# Design review: a minibinder against a Mucilaginibacter DUF5640 protein

The target is a DUF5640 domain-containing protein from Mucilaginibacter, possibly a single domain of it.

Target sequence: MTRALLLIATVCFLSACTKTDVLDGSIFGKYELRATYGGFSYHYDKFSPGNGSIFQFKSDSTYNRYAGDAIAASGKYHIKITNTEGGVRYGTIAFNTSDYREAFRIKGDTITIGTTVTDGIASEYVKLK

Starting binder sequence: SKKAILLSLENIYQGLKDILENLYSEKKKNKGDGEKVKIIDRKIAIVKEMIRIVRYLIYLVRQ

Predicted complex (target, then binder):
Amino acid sequence: MTRALLLIATVCFLSACTKTDVLDGSIFGKYELRATYGGFSYHYDKFSPGNGSIFQFKSDSTYNRYAGDAIAASGKYHIKITNTEGGVRYGTIAFNTSDYREAFRIKGDTITIGTTVTDGIASEYVKLK
Amino acid sequence: SKKAILLSLENIYQGLKDILENLYSEKKKNKGDGEKVKIIDRKIAIVKEMIRIVRYLIYLVRQ
Repeated sequence: MTRALLLIATVCFLSACTKTDVLDGSIFGKYELRATYGGFSYHYDKFSPGNGSIFQFKSDSTYNRYAGDAIAASGKYHIKITNTEGGVRYGTIAFNTSDYREAFRIKGDTITIGTTVTDGIASEYVKLK
Repeated sequence: SKKAILLSLENIYQGLKDILENLYSEKKKNKGDGEKVKIIDRKIAIVKEMIRIVRYLIYLVRQ
């Protein structure tokens, strides 16, 4: 019983570690802005497809942010997942520096960057095909 | 239109966050140079205030 319990715990630990700390390839791709919410008076605003506000995450840990046809920013990104609950992976994201991190979450094909804490604005991006 | 303005303000908001991220990166690179850090901290404070202003503009447009 003790050996079987230890083996089960070891397998569960390895599985939990790979599920909670490692991003799979499903995050890579382009994501276009579809909504913002929070801020003063806490509104939910929707944006049409084709608006050109895009984050692109690449497998080499680099990103582009587009504003229309122009690259508005680029560099390295680092995502750290700290909790998974209700099909949502929660964590933080940093761009080009680990000292400034923003709230990050992903559910299915939707990524949200930012928090509504202290009148912040959260921005939702949906994966493009 | 209202939606076009909100999109533009979101792009500006993201641009200000890009600048803020670069300033924190520069602060880290200049760790130990107190004069440079003071200047960078002033720039960070200004950008944070600009972010607050953009949040307020978004609020006004939403009305």

All structures and binding effects described here were computed rather than measured.

## 1. Tyr59Phe

Tyr59, in the binder's second helix, rested against the target's loop residues Phe40 and Ser41. The predicted effect of Tyr59Phe was neutral, and the parent sequence was kept. Phenylalanine touched the same residues, suggesting that the hydroxyl contributed little.

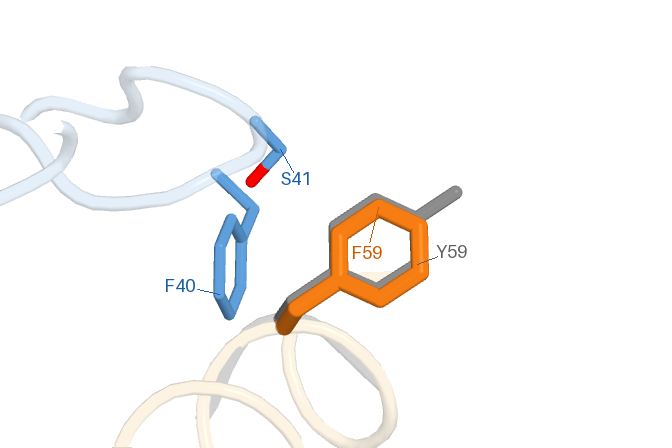
Tyr59Phe beside Phe40 and Ser41, with the old side chain gray, the new one orange and target residues blue. Dashes in these pictures mark polar contacts in a single prediction; a bond that most other predictions lack is treated as absent in the text.

## 2. Asp18Phe

Asp18, in the first helix, formed a salt bridge with the target's Arg65 and touched Ala73. Asp18Phe was predicted to destabilize the complex severely and was dropped. The binder could not be placed reliably, so its new contacts are unknown. Losing the charge pair, adding a bulky ring, or both could have been responsible.

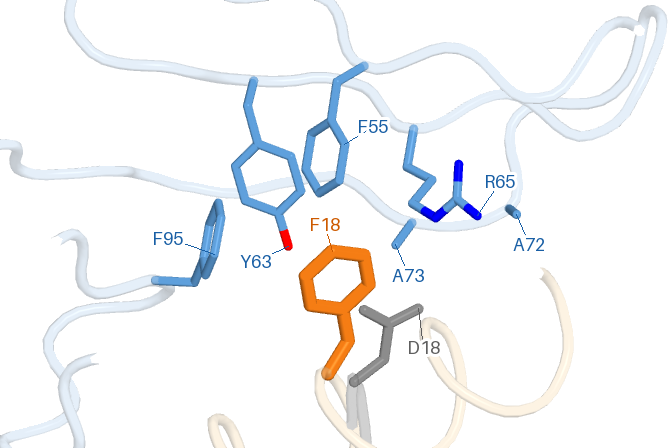
Asp18Phe with target residues including Arg65, Ala73 and Phe95.

## 3. Glu10His

The first helix's Glu10 lay against target strand residues Leu33 and Thr36 and hydrogen-bonded to Ser123. With Glu10His the modelled interface improved, giving a new parent sequence. Histidine stayed against Leu33 and hydrogen-bonded to the target's Tyr125 instead, while binder Arg62 gained a hydrogen bond to the target's His43 backbone. A largely neutral, polar ring may suit this partly hydrophobic surface better than a carboxylate, which is costly to bury.

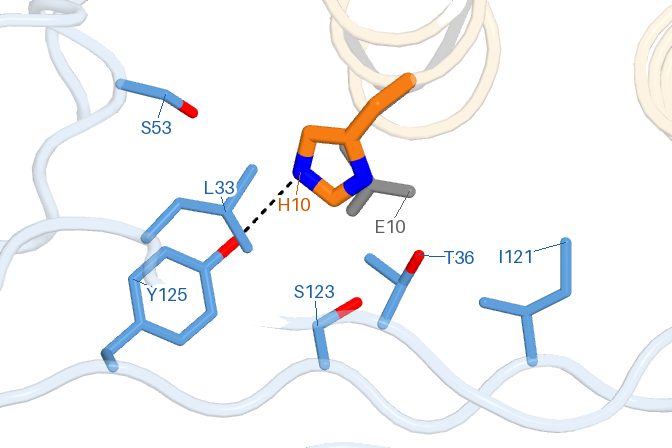
Glu10His among the target's Leu33, Thr36, Ser123 and Tyr125.

## 4. Gln14Arg

One turn further along, Gln14 touched the target's Arg65. Gln14Arg was predicted to stabilize the complex and joined His10 in the parent sequence. Arginine kept that contact, reached the target's Phe55 and formed a salt bridge with Glu102. Binder Lys17 also gained a hydrogen bond to the target's Tyr100. These additions apparently outweighed the positive charge placed close to Arg65.

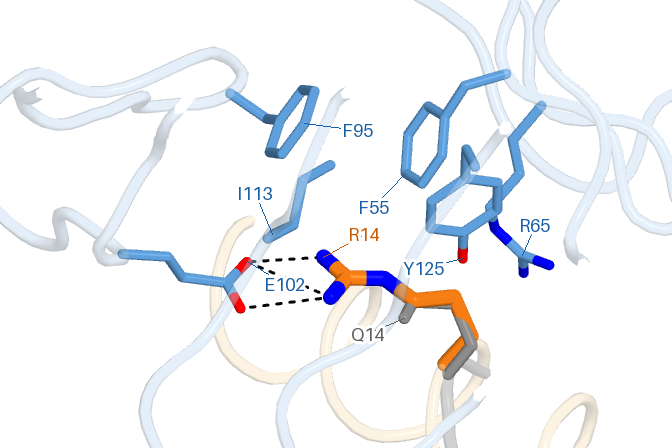
Gln14Arg near the target's Phe55, Arg65 and Glu102.

## 5. Leu6Ile

Leu6, early in the first helix, contacted the target's Asp45 and Phe47. Leu6Ile left the modelled interface about as good as before and was not retained. Isoleucine met the same residues, so the branching of the side chain seemed unimportant. Elsewhere, binder Tyr56 reached the target's Phe40, and binder Arg62 lost its hydrogen bond to Gly38.

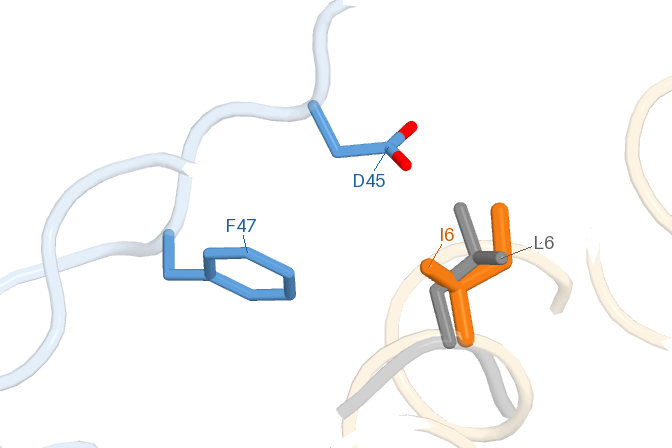
Leu6Ile next to the target's Asp45 and Phe47.

## 6. Arg62Leu

Near the end of the second helix, Arg62 hydrogen-bonded to the target's Gly38 backbone, leaned on His43 and formed a salt bridge with Asp45. Arg62Leu had no clear predicted effect, and the parent sequence stood. Leucine touched His43 and Asp45 without polar bonds, and binder Tyr56 again reached the target's Phe40. Arginine's bonds may have been worth little, as is common where water competes for them.

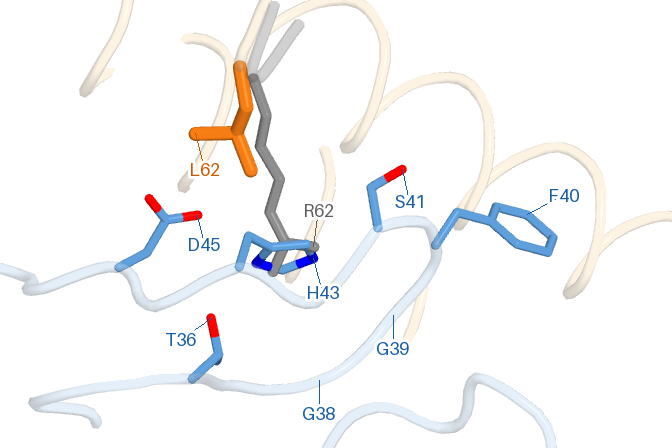
Arg62Leu with the target's Gly38, His43 and Asp45.

## 7. Glu21Phe

Glu21, in the first helix, sat against the target's Phe95 and Tyr100, close to the like charge of Glu102. The predicted effect of Glu21Phe was positive, and the change entered the parent sequence. The ring spread across Ala94, Phe95, Tyr100 and Glu102. Around it, binder Lys17 settled against Glu102, Asn22 hydrogen-bonded to the target's Asn96, and Tyr24 reached the target's Ser98. Fuller coverage of an aromatic patch and relief of charge repulsion probably both helped.

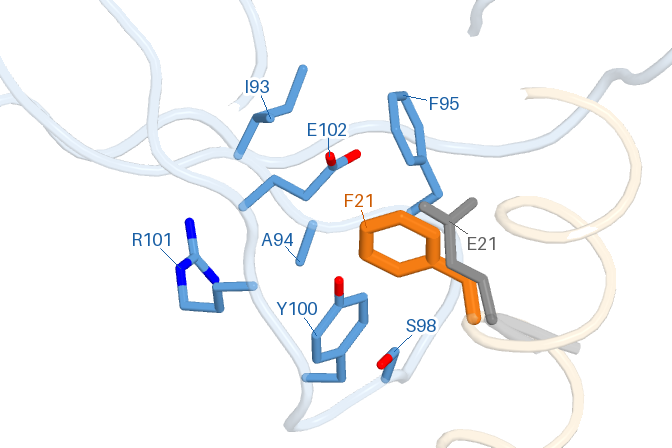
Glu21Phe amid the target's Ala94, Phe95, Tyr100 and Glu102.

## 8. Asn11Asp

The first helix's Asn11 hydrogen-bonded to Ser53 on a target strand. Asn11Asp was predicted neither to stabilize nor to destabilize the complex, so asparagine stayed. Aspartate preserved the bond, consistent with a serine hydroxyl being able to pair with either side chain.

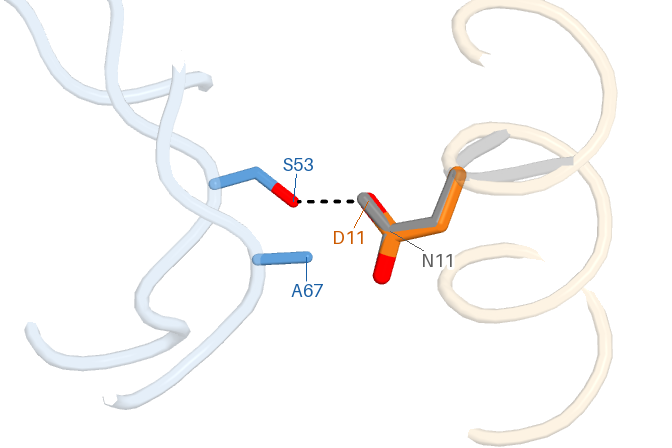
Asn11Asp beside the target's Ser53 and Ala67.

## 9. Phe21Leu

Binder Phe21 covered the target's Ala94, Phe95, Tyr100 and Glu102. The modelled interface deteriorated with Phe21Leu, which was discarded. Leucine reached only Phe95 and Tyr100, and the neighboring contacts that binder Lys17, Asn22 and Tyr24 had gained with phenylalanine disappeared. Hydrophobicity alone seemed insufficient without the ring's breadth.

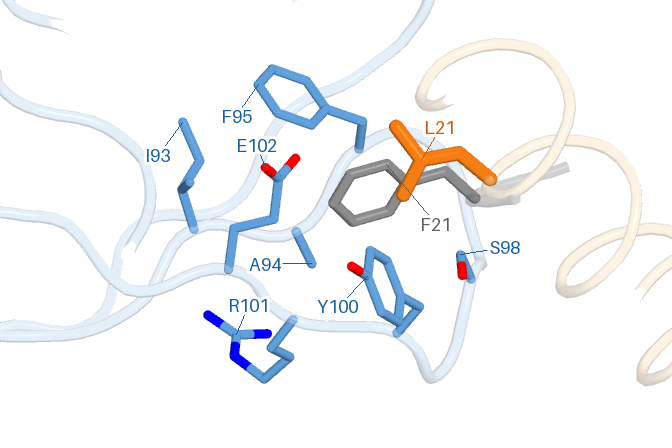
Phe21Leu with the target's Ala94, Phe95, Tyr100 and Glu102.

## 10. Asn11Gln

Asn11Gln lengthened the binder side chain that hydrogen-bonded to the target's Ser53. The predicted effect was negligible, leaving the parent sequence in place. Glutamine lay against Ser53 and Ala67 and hydrogen-bonded to the target's Arg65 instead, apparently an even trade.

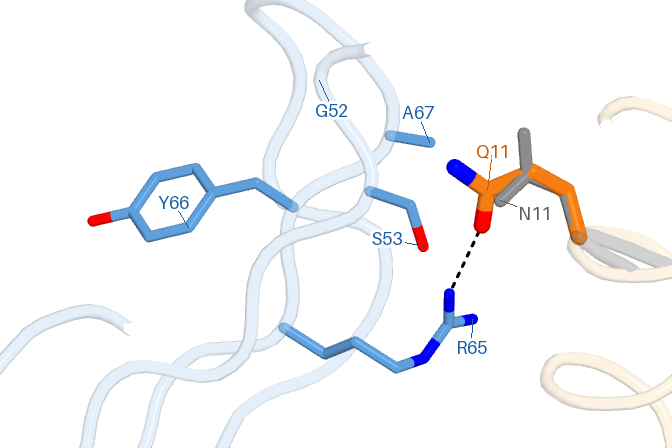
Asn11Gln near the target's Ser53, Arg65 and Ala67.

## 11. Leu6Gln

In the current parent sequence, Leu6 touched only the target's Phe47. Leu6Gln made little difference to the modelled interface and was set aside. Glutamine also lay against Phe47, while binder His10 left the target's Thr36 and hydrogen-bonded to Ser53. Position 6 evidently did not require a hydrophobic side chain.

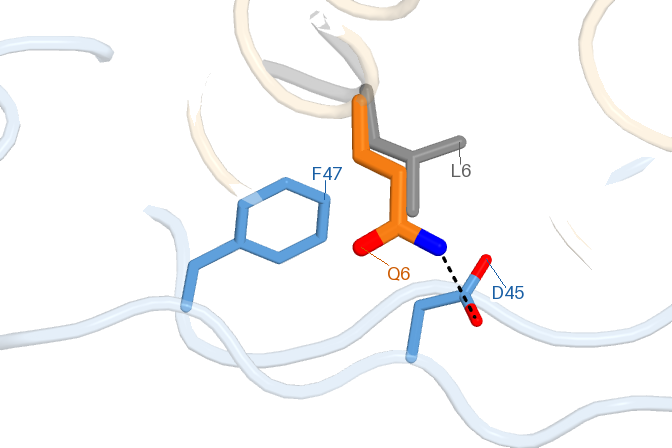
Leu6Gln alongside the target's Asp45 and Phe47.

## 12. Tyr59Leu

Tyr59Leu removed the binder ring that met the target's Phe40 and Ser41. Predicted stability stayed about level, and tyrosine was kept. Leucine touched only Ser41, which suggests that contact with Phe40 from this position was dispensable.

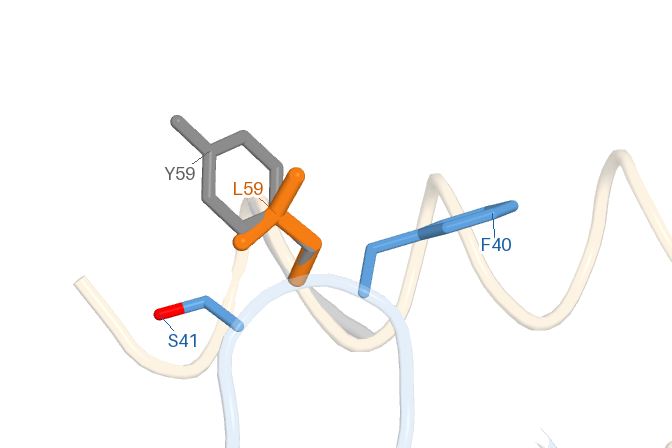
Tyr59Leu at the target's Phe40 and Ser41.

## 13. Phe21Gln

Phe21Gln put an amide where the binder's ring had spanned the target's Ala94, Phe95, Tyr100 and Glu102. The modelled interface held roughly steady, and phenylalanine remained. Glutamine lay against Phe95 and Tyr100 and hydrogen-bonded to their backbones, as well as to Ser98 and Glu102. Binder Lys17 lost its salt bridge with Glu102, and Asn22 its bond to Asn96. The new polar network plausibly compensated, in a way that leucine's side chain could not.

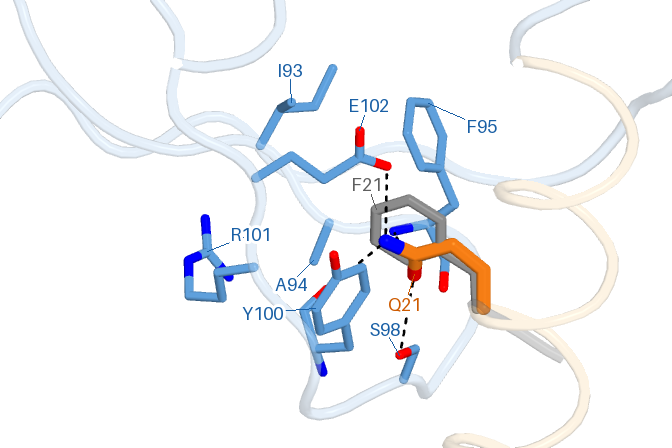
Phe21Gln among the target's Phe95, Ser98, Tyr100 and Glu102.

## 14. Phe21Lys

Phe21Lys replaced the same ring, which bordered the target's Glu102, with a positively charged side chain. The change was predicted to destabilize the complex and was not adopted. Lysine touched Phe95 and Tyr100 and formed a salt bridge with Glu102, but binder Lys17 lost its own bridge to that residue, and the Asn22 bond to Asn96 broke. The charge pair had merely moved, probably leaving too little to make up for the ring.

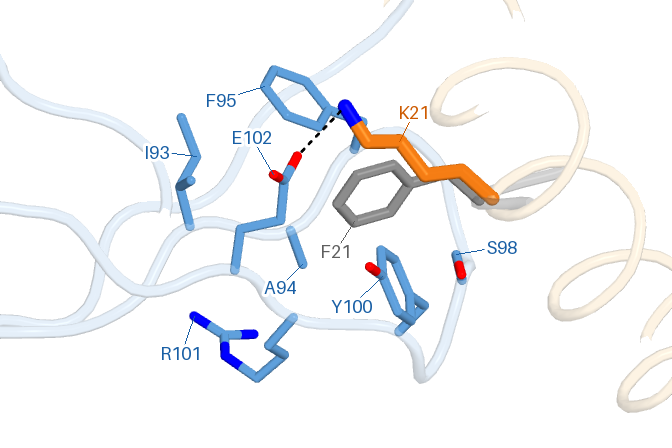
Phe21Lys near the target's Phe95, Tyr100 and Glu102.

## 15. Arg62Ser

Binder Arg62 now hydrogen-bonded to the target's Gly38 and His43 backbones and paired with Asp45. Arg62Ser was neutral in the prediction, so the parent sequence carried on. Serine touched His43 and hydrogen-bonded to Asp45, while binder Ile58 and Tyr59 also met His43. As with leucine, arginine's network appeared replaceable.

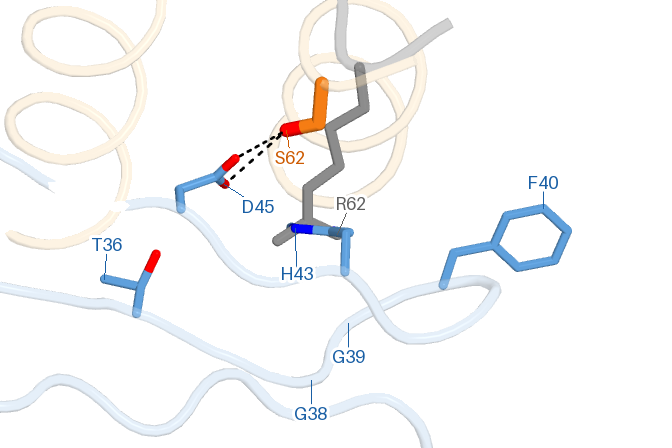
Arg62Ser with the target's Gly38, His43 and Asp45.

## 16. Phe21Arg

Phe21Arg placed a longer positive side chain where the binder's ring met the target's Ala94, Phe95, Tyr100 and Glu102. The predicted effect was negative, and the change was rejected. Arginine touched Phe95 and Ser98 and formed a salt bridge with Glu102, but missed Ala94 and Tyr100. Binder Arg14 also lost the target's Phe55, and His10 lost Thr36. With Arg14 and Lys17 already serving Glu102 in the parent sequence, another positive charge probably offered little.

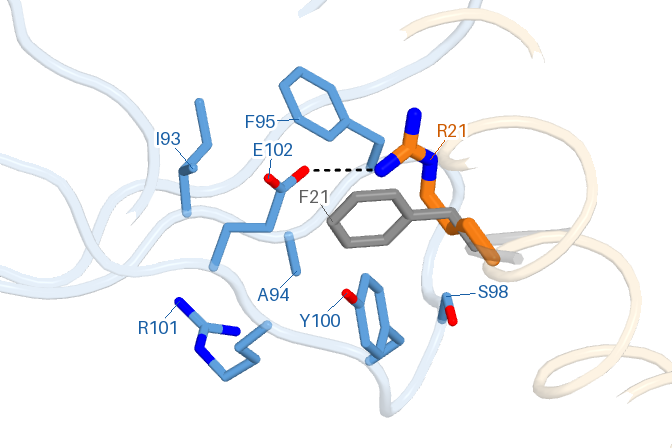
Phe21Arg beside the target's Phe95, Ser98, Tyr100 and Glu102.

## 17. Arg55Ile

The second helix's Arg55 lay against the target's Phe40 and Ile121 and hydrogen-bonded to the Asp119 backbone. With Arg55Ile the modelled interface neither improved nor deteriorated appreciably, and arginine stayed. Isoleucine kept the nonpolar contacts without the hydrogen bond, suggesting that the charged tip was not essential.

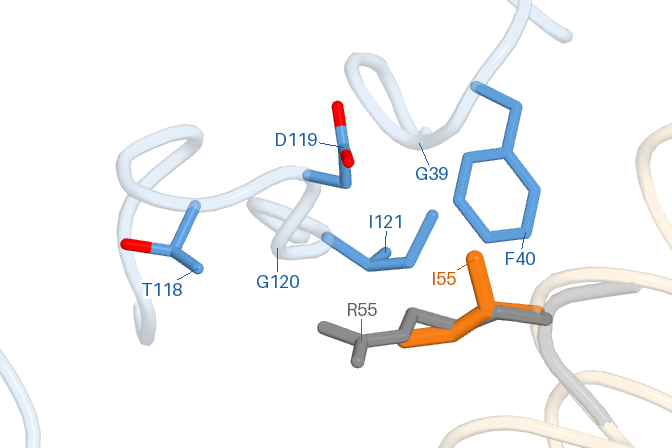
Arg55Ile with the target's Phe40, Asp119 and Ile121.

## The final design

The best design carried Glu10His/Gln14Arg/Glu21Phe. Its interface was modelled with confidence, and the predicted improvement over the start was large.

Final binder sequence: SKKAILLSLHNIYRGLKDILFNLYSEKKKNKGDGEKVKIIDRKIAIVKEMIRIVRYLIYLVRQ

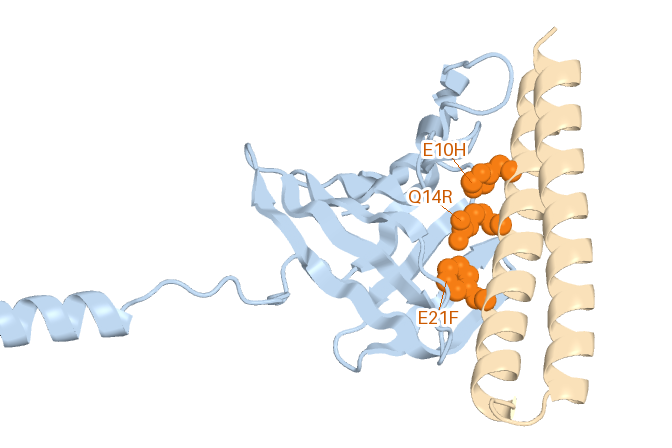
The final complex, with the target pale blue, the binder pale orange and the changed side chains as orange spheres.

## What the predictions favor

The predictions were most sensitive to the binder's first helix. They favored histidine over glutamate at position 10, near the target's Leu33 and Thr36, although its exact contacts varied between models. Arginine at 14 and lysine at 17 paired with the target's Glu102, and aspartate at 18 with Arg65, though Lys17 itself was never varied. Position 21 favored phenylalanine against the target's Phe95 and Tyr100, with hydrogen-bonding glutamine a comparable alternative.

The changes to avoid were phenylalanine at 18, and leucine or any of the charged residues tried at 21. Binder positions 6, 11, 55, 59 and 62 tolerated every substitution tried, one at a time, without a clear predicted gain. Overall, the models favored covering the target's aromatic patch and pairing its charges without giving up neighboring contacts.